The binder covers a stretch of leucyl/phenylalanyl-tRNA--protein transferase made up of the N-terminal segment, a nearby acidic patch and several strands rich in aromatic side chains. All structures and outcomes described here are computed, and none rests on a binding measurement.

Target sequence: MAVYRLPDEIVFPDPREAEPDGLLAIGGDYSTERMLLAYDNGIFPWFQYKGEIYWYATNPRMVVFPDKYRPNHGLRRFLKNCPYRLTINQNFEEVINQCAKTKRKEKGTWINQKYKKAFIELHKLGYAVSIEAWLGDELAGGLYGIIAGPGFTGESMFSLHPNASKVAFHQLVMLARHLNWRFIDAQQDTPHMQTLSGELIPFDEFYSMLTL

Starting minibinder, 64 residues: MISLSASLPELREALARGLLDRAADILSRDAWEEVERDGRRVQVLPPEFHELARQFRRQVARAF

Here is the predicted structure of the unmutated complex.
């Protein structure tokens, strides 16, 4: 295991060398080419301080398999009379803005202006996707992420109304089934993702799926 | 050269005092060692810095 300083070249070390907490490398930038290389190799920017980006490859990896996803009883009941209208890619910028606002108590967090500009550019280029849950004209919740290899890596989600992020995630799974995405990568173990059929797999297994 | 060993006690003191900007400067400039890996020269954080770098990240996370 090692922690690397990124050179000027667009390269990453082998993500399997990450520290036990997932730290792999420090430095670099949010350029489109570097971001695409990172996510295609299971590497993501998560932490930053004083302009230094900290790049992670978590092990084990939290993943939702579209074919194995099952909404729990409470979410199924909610979906029967769902008050939200779901859209895809209708307001990517507002989705990422709300995610950043929700994370504001984590000052120096990974969603800053440079990261946000980079993801908006990735969205314009067709790599990053957002899902919106609307209550009337209000954005009640949503999520965004990036297409990675044969699947999708979820970056963040927010919820301003009951179940709004879970409904958006349900729509993401439906989209993933339609598009034949092999996985929805959630990066890190969280209780929230456990309620959404998330399971931890060894990073080596995730990496093999990602780079096929 | 032994400049890396001089940086370790400085980093430890900065973290003990909660001087996060100083710790960040040490970690970004002074802590790196050039080694050869797979025929390439790369910069790595020496193993003796790994625990202190984890402490730095935890302190930053708590400060928010």
């Amino acid at each position: 295991m090692a922690v690397y300083r990124l050179p000027d070249e667009i390269v990453f070390p082998d993500p399997r060398e990450a520290e036990p907490d997932g730290l792999l490398a420090i430095g670099g930038d949010y350029s489109t080419e570097r971001m695409l290389l990172a996510y295609d190799n299971g590497i993501f920017p998560w932490f930053q301080y004083k302009g230094e980006i900290y790049w992670y490859a978590t092990n084990p990896r939290m993943v939702v398999f579209p074919d194995k996803y099952r909404p729990n009883h409470g979410l199924r009941r909610f979906l029967k009379n769902c008050p939200y209208r779901l859209t895809i890619n209708q307001n990517f910028e507002e989705v990422i803005n709300q995610c950043a606002k929700t994370k504001r108590k984590e000052k120096g967090t990974w969603i800053n202006q440079k990261y946000k500009k980079a993801f908006i550019e990735l969205h314009k280029l067709g790599y990053a996707v957002s899902i919106e849950a609307w209550l009337g004209d209000e954005l009640a919740g949503g999520l965004y992420g990036i297409i990675a290899g044969p699947g999708f890596t979820g970056e963040s989600m927010f919820s301003l109304h009951p179940n709004a992020s879970k409904v958006a995630f349900h729509q993401l799974v439906m989209l993933a089934r339609h598009l034949n995405w092999r996985f929805i990568d959630a990066q890190q173990d969280t209780p929230h993702m456990q309620t959404l059929s998330g399971e931890l797999i060894p990073f080596d297994e995730f990496y093999s799926m990602l780079t096929l | 050269m032994i400049s890396l060993s001089a940086s370790l006690p400085e980093l430890r003191e900065a973290l003990a005092r909660g001087l996060l900007d100083r710790a960040a400067d040490i970690l970004s400039r002074d802590a790196w060692e050039e080694v050869e890996r797979d025929g390439r020269r790369v910069q790595v954080l020496p193993p003796e810095f790994h625990e202190l770098a984890r402490q730095f990240r935890r302190q930053v996370a708590r400060a928010f």

Each variant is built on the current lead, initially the starting design, and compared with it. Substitutions are always in the binder.

## Variant 1

Problem: In the binder, A24 in helix 2 rests on target Y49, and the terminal F64 lies against target G108. What does A24->N + F64->Q do?

Solution: The calculation strongly favors the pair, and this variant becomes the current lead. N24 still touches target Y49, while Q64 hydrogen-bonds to the backbone of target T109. The salt bridge to target K50 passes from binder D25 to binder D21. An amide may suit the target loop's backbone better than a phenyl ring, though neither substitution can take sole credit.

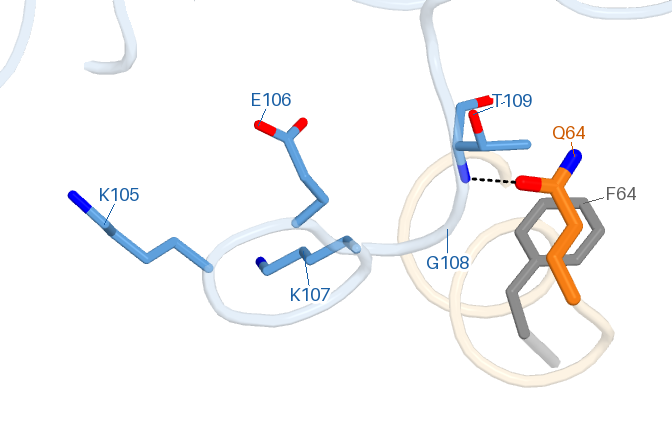
F64->Q beside target K107, G108 and T109, with the old side chain gray, the new one orange and target residues blue. Here and below, any dashes link polar atoms that lie close in one sampled model; the description keeps to bonds found in a majority of the models.

## Variant 2

Problem: In helix 3, binder F56 contacts target F47 and Y49. Binder R57 forms a salt bridge with target D21, hydrogen-bonds to target Y56 and touches target F47 and Y54. How does F56->Y + R57->V fare?

Solution: By the model, it is far less likely to bind. No reliable placement emerges. Valine cannot reproduce arginine's reach or polar bonds, a plausible cause, but the tyrosine may contribute too.

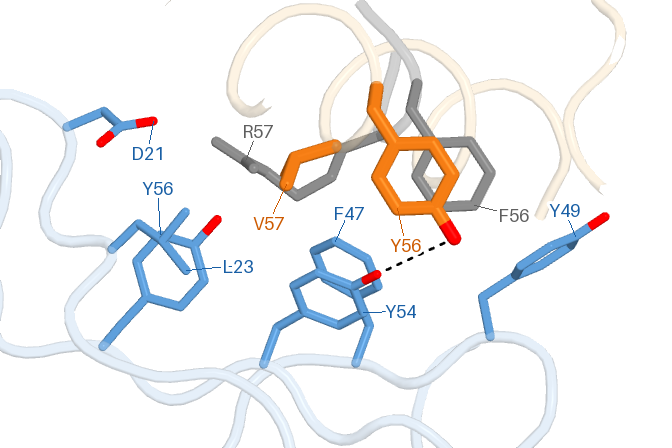
F56->Y + R57->V with target D21, F47, Y49, Y54 and Y56.

## Variant 3

Problem: Binder S28 touches target E52, while R37 in strand 1 makes a hydrogen bond to target Y4 and a salt bridge to target E17. What follows from S28->N + R37->G?

Solution: This combination is expected to hurt greatly. N28 adds a hydrogen bond to target Y54, but G37 has no lasting contact. Losing the arginine's bonds, and perhaps loosening the strand with glycine, probably outweighs that addition.

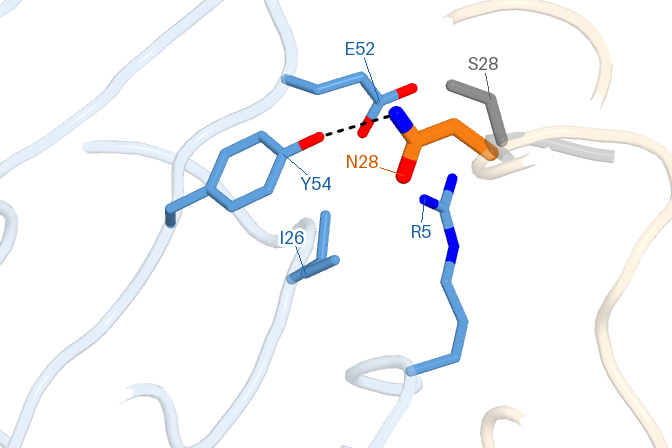
S28->N among target R5, I26, E52 and Y54.

## Variant 4

Problem: Binder L20 in helix 2 leans on target Y49, and R54 in helix 3 only grazes target E19 and D21. What is the effect of L20->E + R54->V?

Solution: The variant is heavily disfavored, and the calculation cannot settle on a bound arrangement. Glutamate may be a poor partner for the tyrosine ring, and both substitutions make the binder more negative, which could matter near the acidic patch.

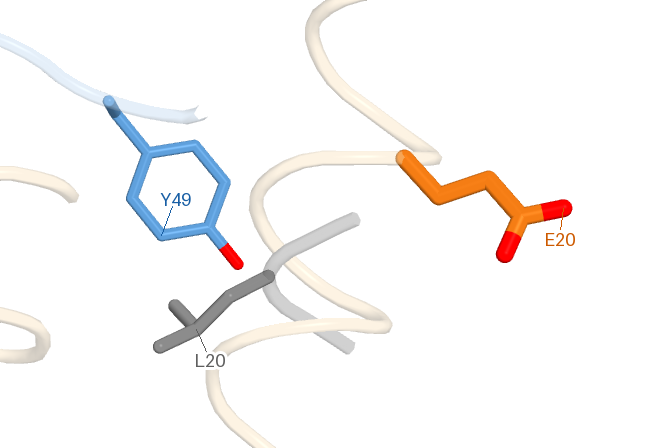
L20->E near target Y49, with the variant overlaid on the earlier design's pose.

## Variant 5

Problem: Binder L19 lies in a loop and has no persistent contact with the target. Does L19->E matter?

Solution: It is expected to help, and it joins the current lead. The glutamate also makes no regular contact, and binder H50 stops touching target V3. The contacts do not explain the gain.

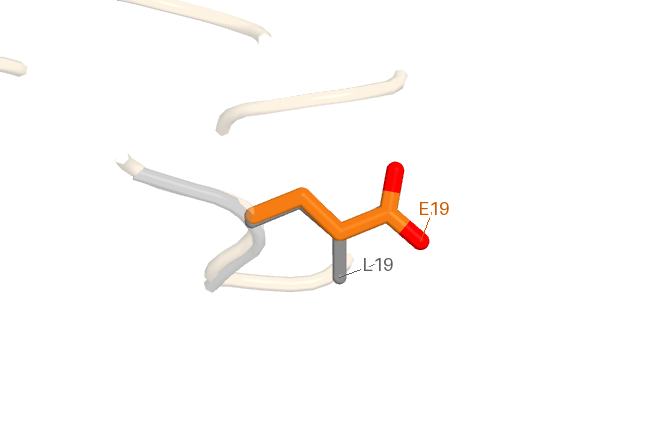
L19->E, with no target residue near enough to draw.

## Variant 6

Problem: Binder L20 sits against target Y49, and binder R37 bonds with target Y4 and E17. How does the model respond to L20->Q + R37->P?

Solution: It rates binding as much less likely and finds no dependable pose. Proline lacks both arginine's charged group and the backbone NH used in strand pairing, so it may disturb the fold as well as the interface. The glutamine's share is unknown.

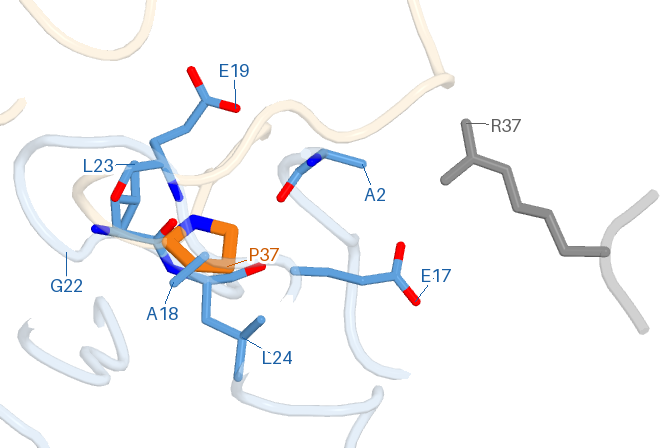
R37->P near target A2, E17 and E19, with the variant superposed on the earlier design's pose.

## Variant 7

Problem: Binder N24 touches target Y49, and R37 again starts out linked to target Y4 and E17. What happens with N24->Y + R37->L?

Solution: The pair is disfavored by a wide margin. The binder sits differently, with Y24 against target L37 and N41 and its own new leucine making no consistent contact. Added bulk at position 24, the missing arginine or both could drive the shift.

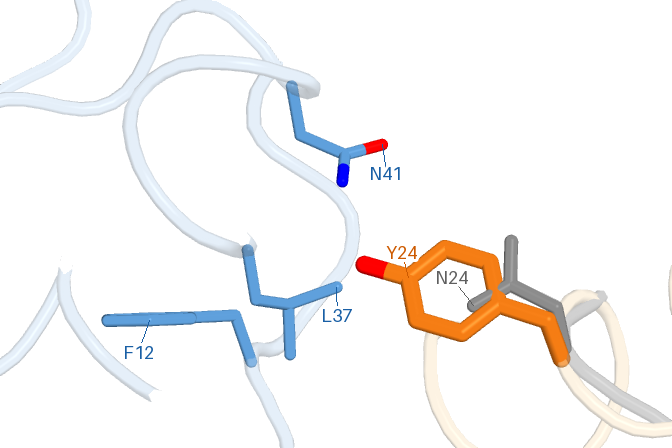
N24->Y with target F12, L37 and N41, the old binder overlaid on the new pose.

## Variant 8

Problem: At the binder's C-terminus, Q64 hydrogen-bonds to the backbone of target T109. What does Q64->L change?

Solution: This single substitution is expected to hurt badly. Leucine lies against target G108, as the original phenylalanine does, and the hydrogen bond disappears. Together with variant 1, this suggests that the target loop prefers a polar partner to a hydrophobic one.

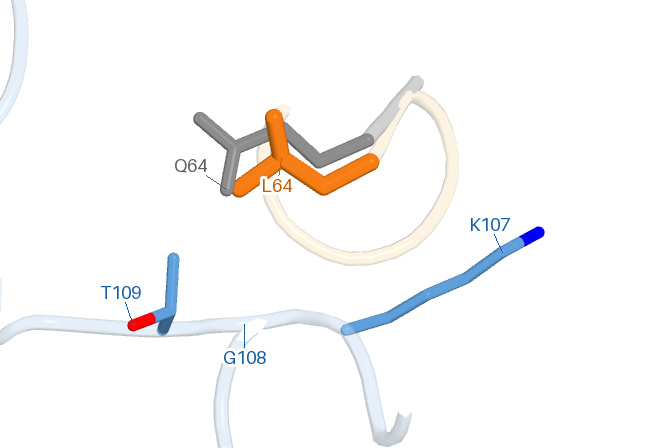
Q64->L beside target K107, G108 and T109.

## Variant 9

Problem: Binder V60 in helix 3 meets the rings of target F47 and Y49. How does V60->F compare?

Solution: The calculation strongly disfavors it. F60 keeps both contacts and reaches target Q48, but binder F56 loses target F47, binder S28 loses target E52, and binder R57 no longer bonds to target Y56. The ring is probably too bulky for a site that valine already fills.

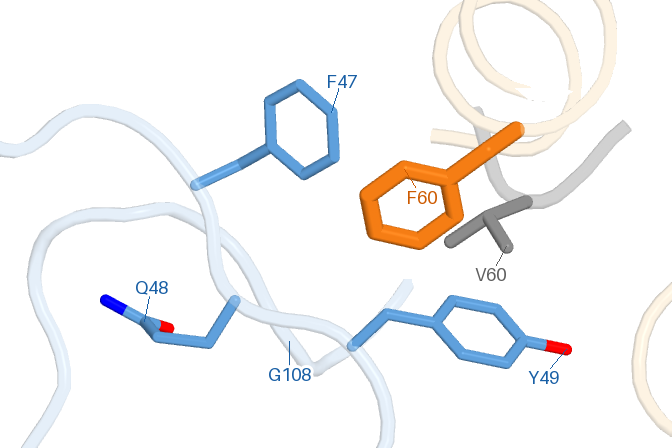
V60->F with target F47, Q48, Y49 and G108.

## Variant 10

Problem: Binder Q43 in strand 2 lies against target R5 and pairs with it backbone to backbone, while V60 contacts target F47 and Y49. What is predicted for Q43->E + V60->F?

Solution: Binding is far less likely, by the model. E43 keeps the pairing and adds a salt bridge to target R5. F60 touches the same rings as valine, but binder F56 again loses target F47. Any benefit from the charge pair appears too small to offset the phenylalanine.

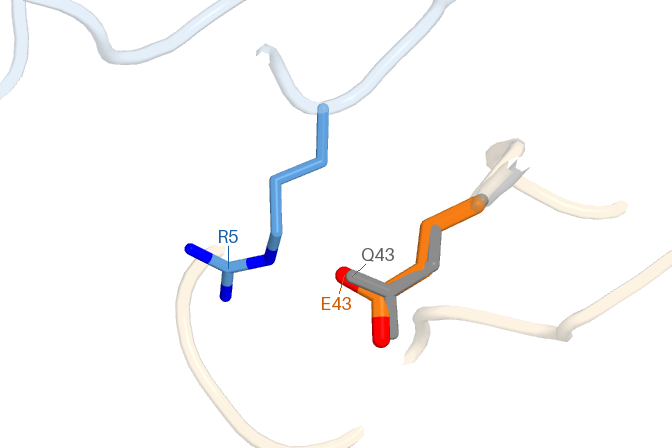
Q43->E next to target R5.

## Variant 11

Problem: Neither A53 nor A61, both in the binder's helix 3, keeps contact with the target. What comes of A53->V + A61->E?

Solution: The calculation favors the pair, and both enter the current lead. V53 reaches target L23 and Y54, while E61 brushes target F47 and K107. Binder R57 gives up target D21 and Y54 and gains a hydrogen bond to the backbone of target W46. Valine may fill a small hydrophobic gap, and glutamate may complement the lysine, but their effects are not separated.

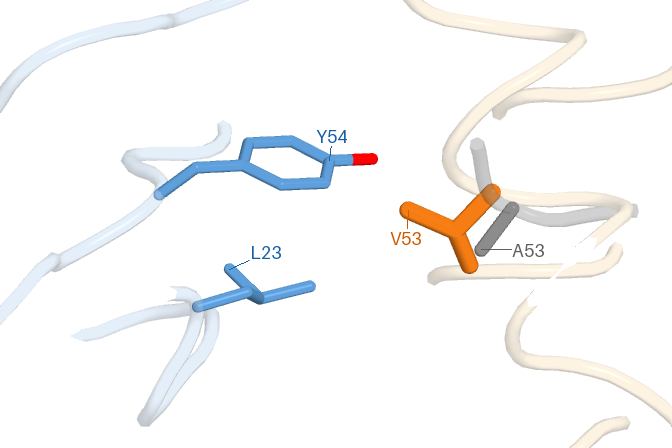
A53->V beside target L23 and Y54.

## Variant 12

Problem: Binder F56 rests against target F47 and Y49. What does F56->L do?

Solution: It is expected to hurt. Leucine loses both contacts and only skims target Y54. Hydrophobicity alone seems insufficient here, and phenylalanine's size and flat shape probably fit the target rings better.

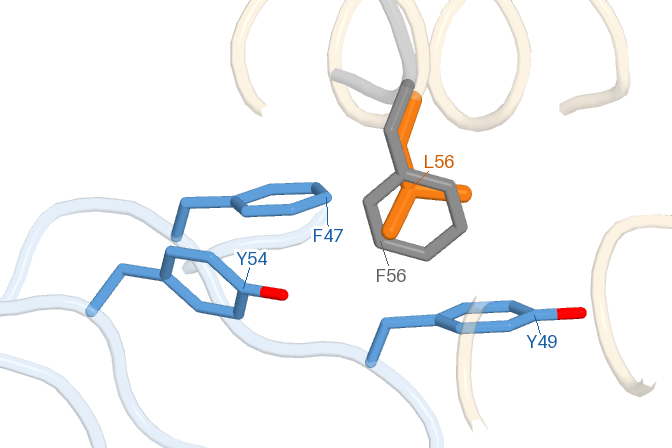
F56->L among target F47, Y49 and Y54.

## Variant 13

Problem: Binder W32, in a loop, nestles against target V3, Y4, R5 and I26. Binder R57 touches target F47 and hydrogen-bonds to target W46 and Y56. How does W32->E + R57->M fare?

Solution: The model finds this variant much less likely to bind. E32 holds no contact, and M57 touches target F47 and Y54 without either hydrogen bond. Losing tryptophan's broad surface and losing arginine's polar tip could each be costly.

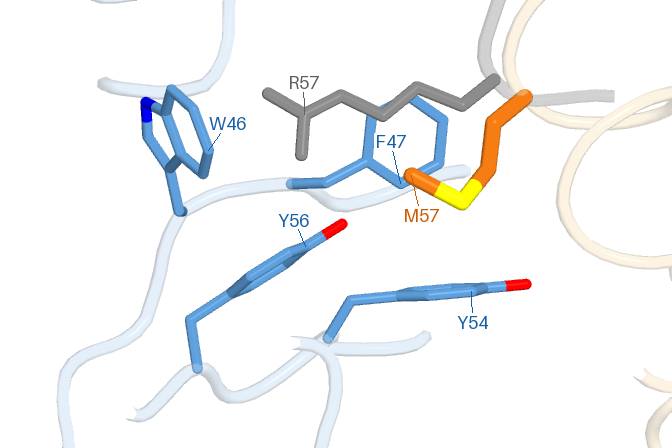
R57->M with target W46, F47, Y54 and Y56.

## Variant 14

Problem: Binder W32 spans target V3, Y4, R5 and I26, and V60 meets target F47 and Y49. What results from W32->F + V60->F?

Solution: The pair is sharply disfavored. F32 retains the tryptophan's partners except target V3, and F60 retains the valine's. Since V60->F is strongly disfavored alone, this says little about whether position 32 tolerates phenylalanine.

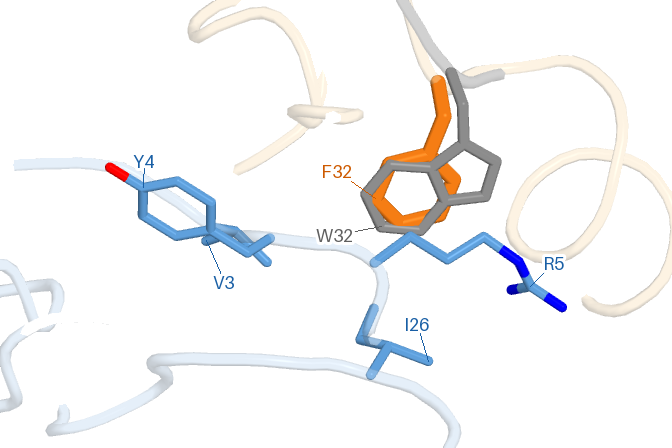
W32->F against target V3, Y4, R5 and I26.

## Variant 15

Problem: Binder L20 and F56 both touch target Y49, and F56 also contacts target F47. What is the effect of L20->K + F56->W?

Solution: Together they are expected to hurt a great deal. K20 makes only glancing contact with target Y49. W56 keeps both rings and adds target Y54, which binder V53 loses. Poorer cover of target Y49 or crowding by the indole may be responsible.

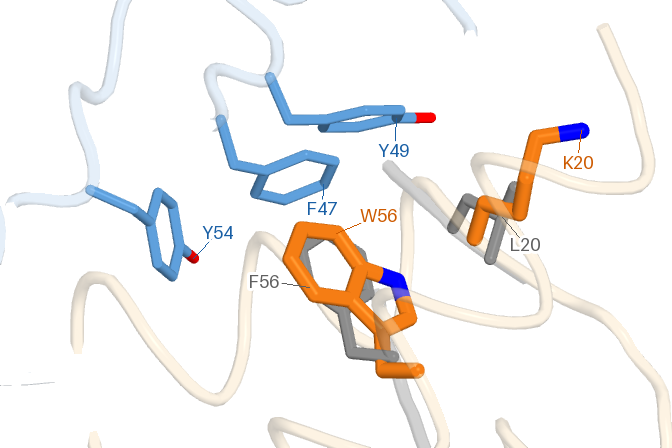
L20->K + F56->W with target F47, Y49 and Y54.

## What this target wants

The best design overall is variant 11, which carries L19->E + A24->N + A53->V + A61->E + F64->Q. By the model, it is far more likely to bind than the start, and its interface is predicted with confidence.

Final sequence: MISLSASLPELREALARGELDRANDILSRDAWEEVERDGRRVQVLPPEFHELVRQFRRQVERAQ

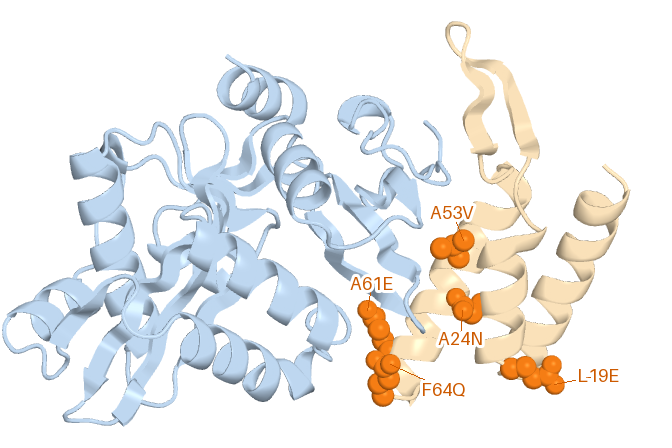
The whole final complex, with the target pale blue, the binder pale orange and side chains that differ from the start as orange spheres.

Around target F47 and Y49, the predictions favor closely fitted hydrophobic side chains: phenylalanine over leucine at binder position 56, and valine over phenylalanine at 60. Binder L20, D21 and N24 also meet target Y49, with D21 forming a salt bridge to target K50. Binder V53 extends the packing to target L23 and Y54.

Along the target's N-terminal segment, the favored design supplies a broad aromatic surface at W32 and backbone hydrogen bonds from Q43 and L45. It also keeps arginine at 37, for target Y4 and E17, and at 57, for target W46 and Y56. Every variant replacing binder L20, W32, R37 or R57 is strongly disfavored, although each carries a second substitution.

At binder position 64, the predictions favor glutamine over leucine; in the final model it lies against target K107 and T109, without the earlier hydrogen bond. They also favor glutamate at 19, outside the interface. They argue against extra bulk at 60, against removing those arginines, and against assuming that an added contact means a better design.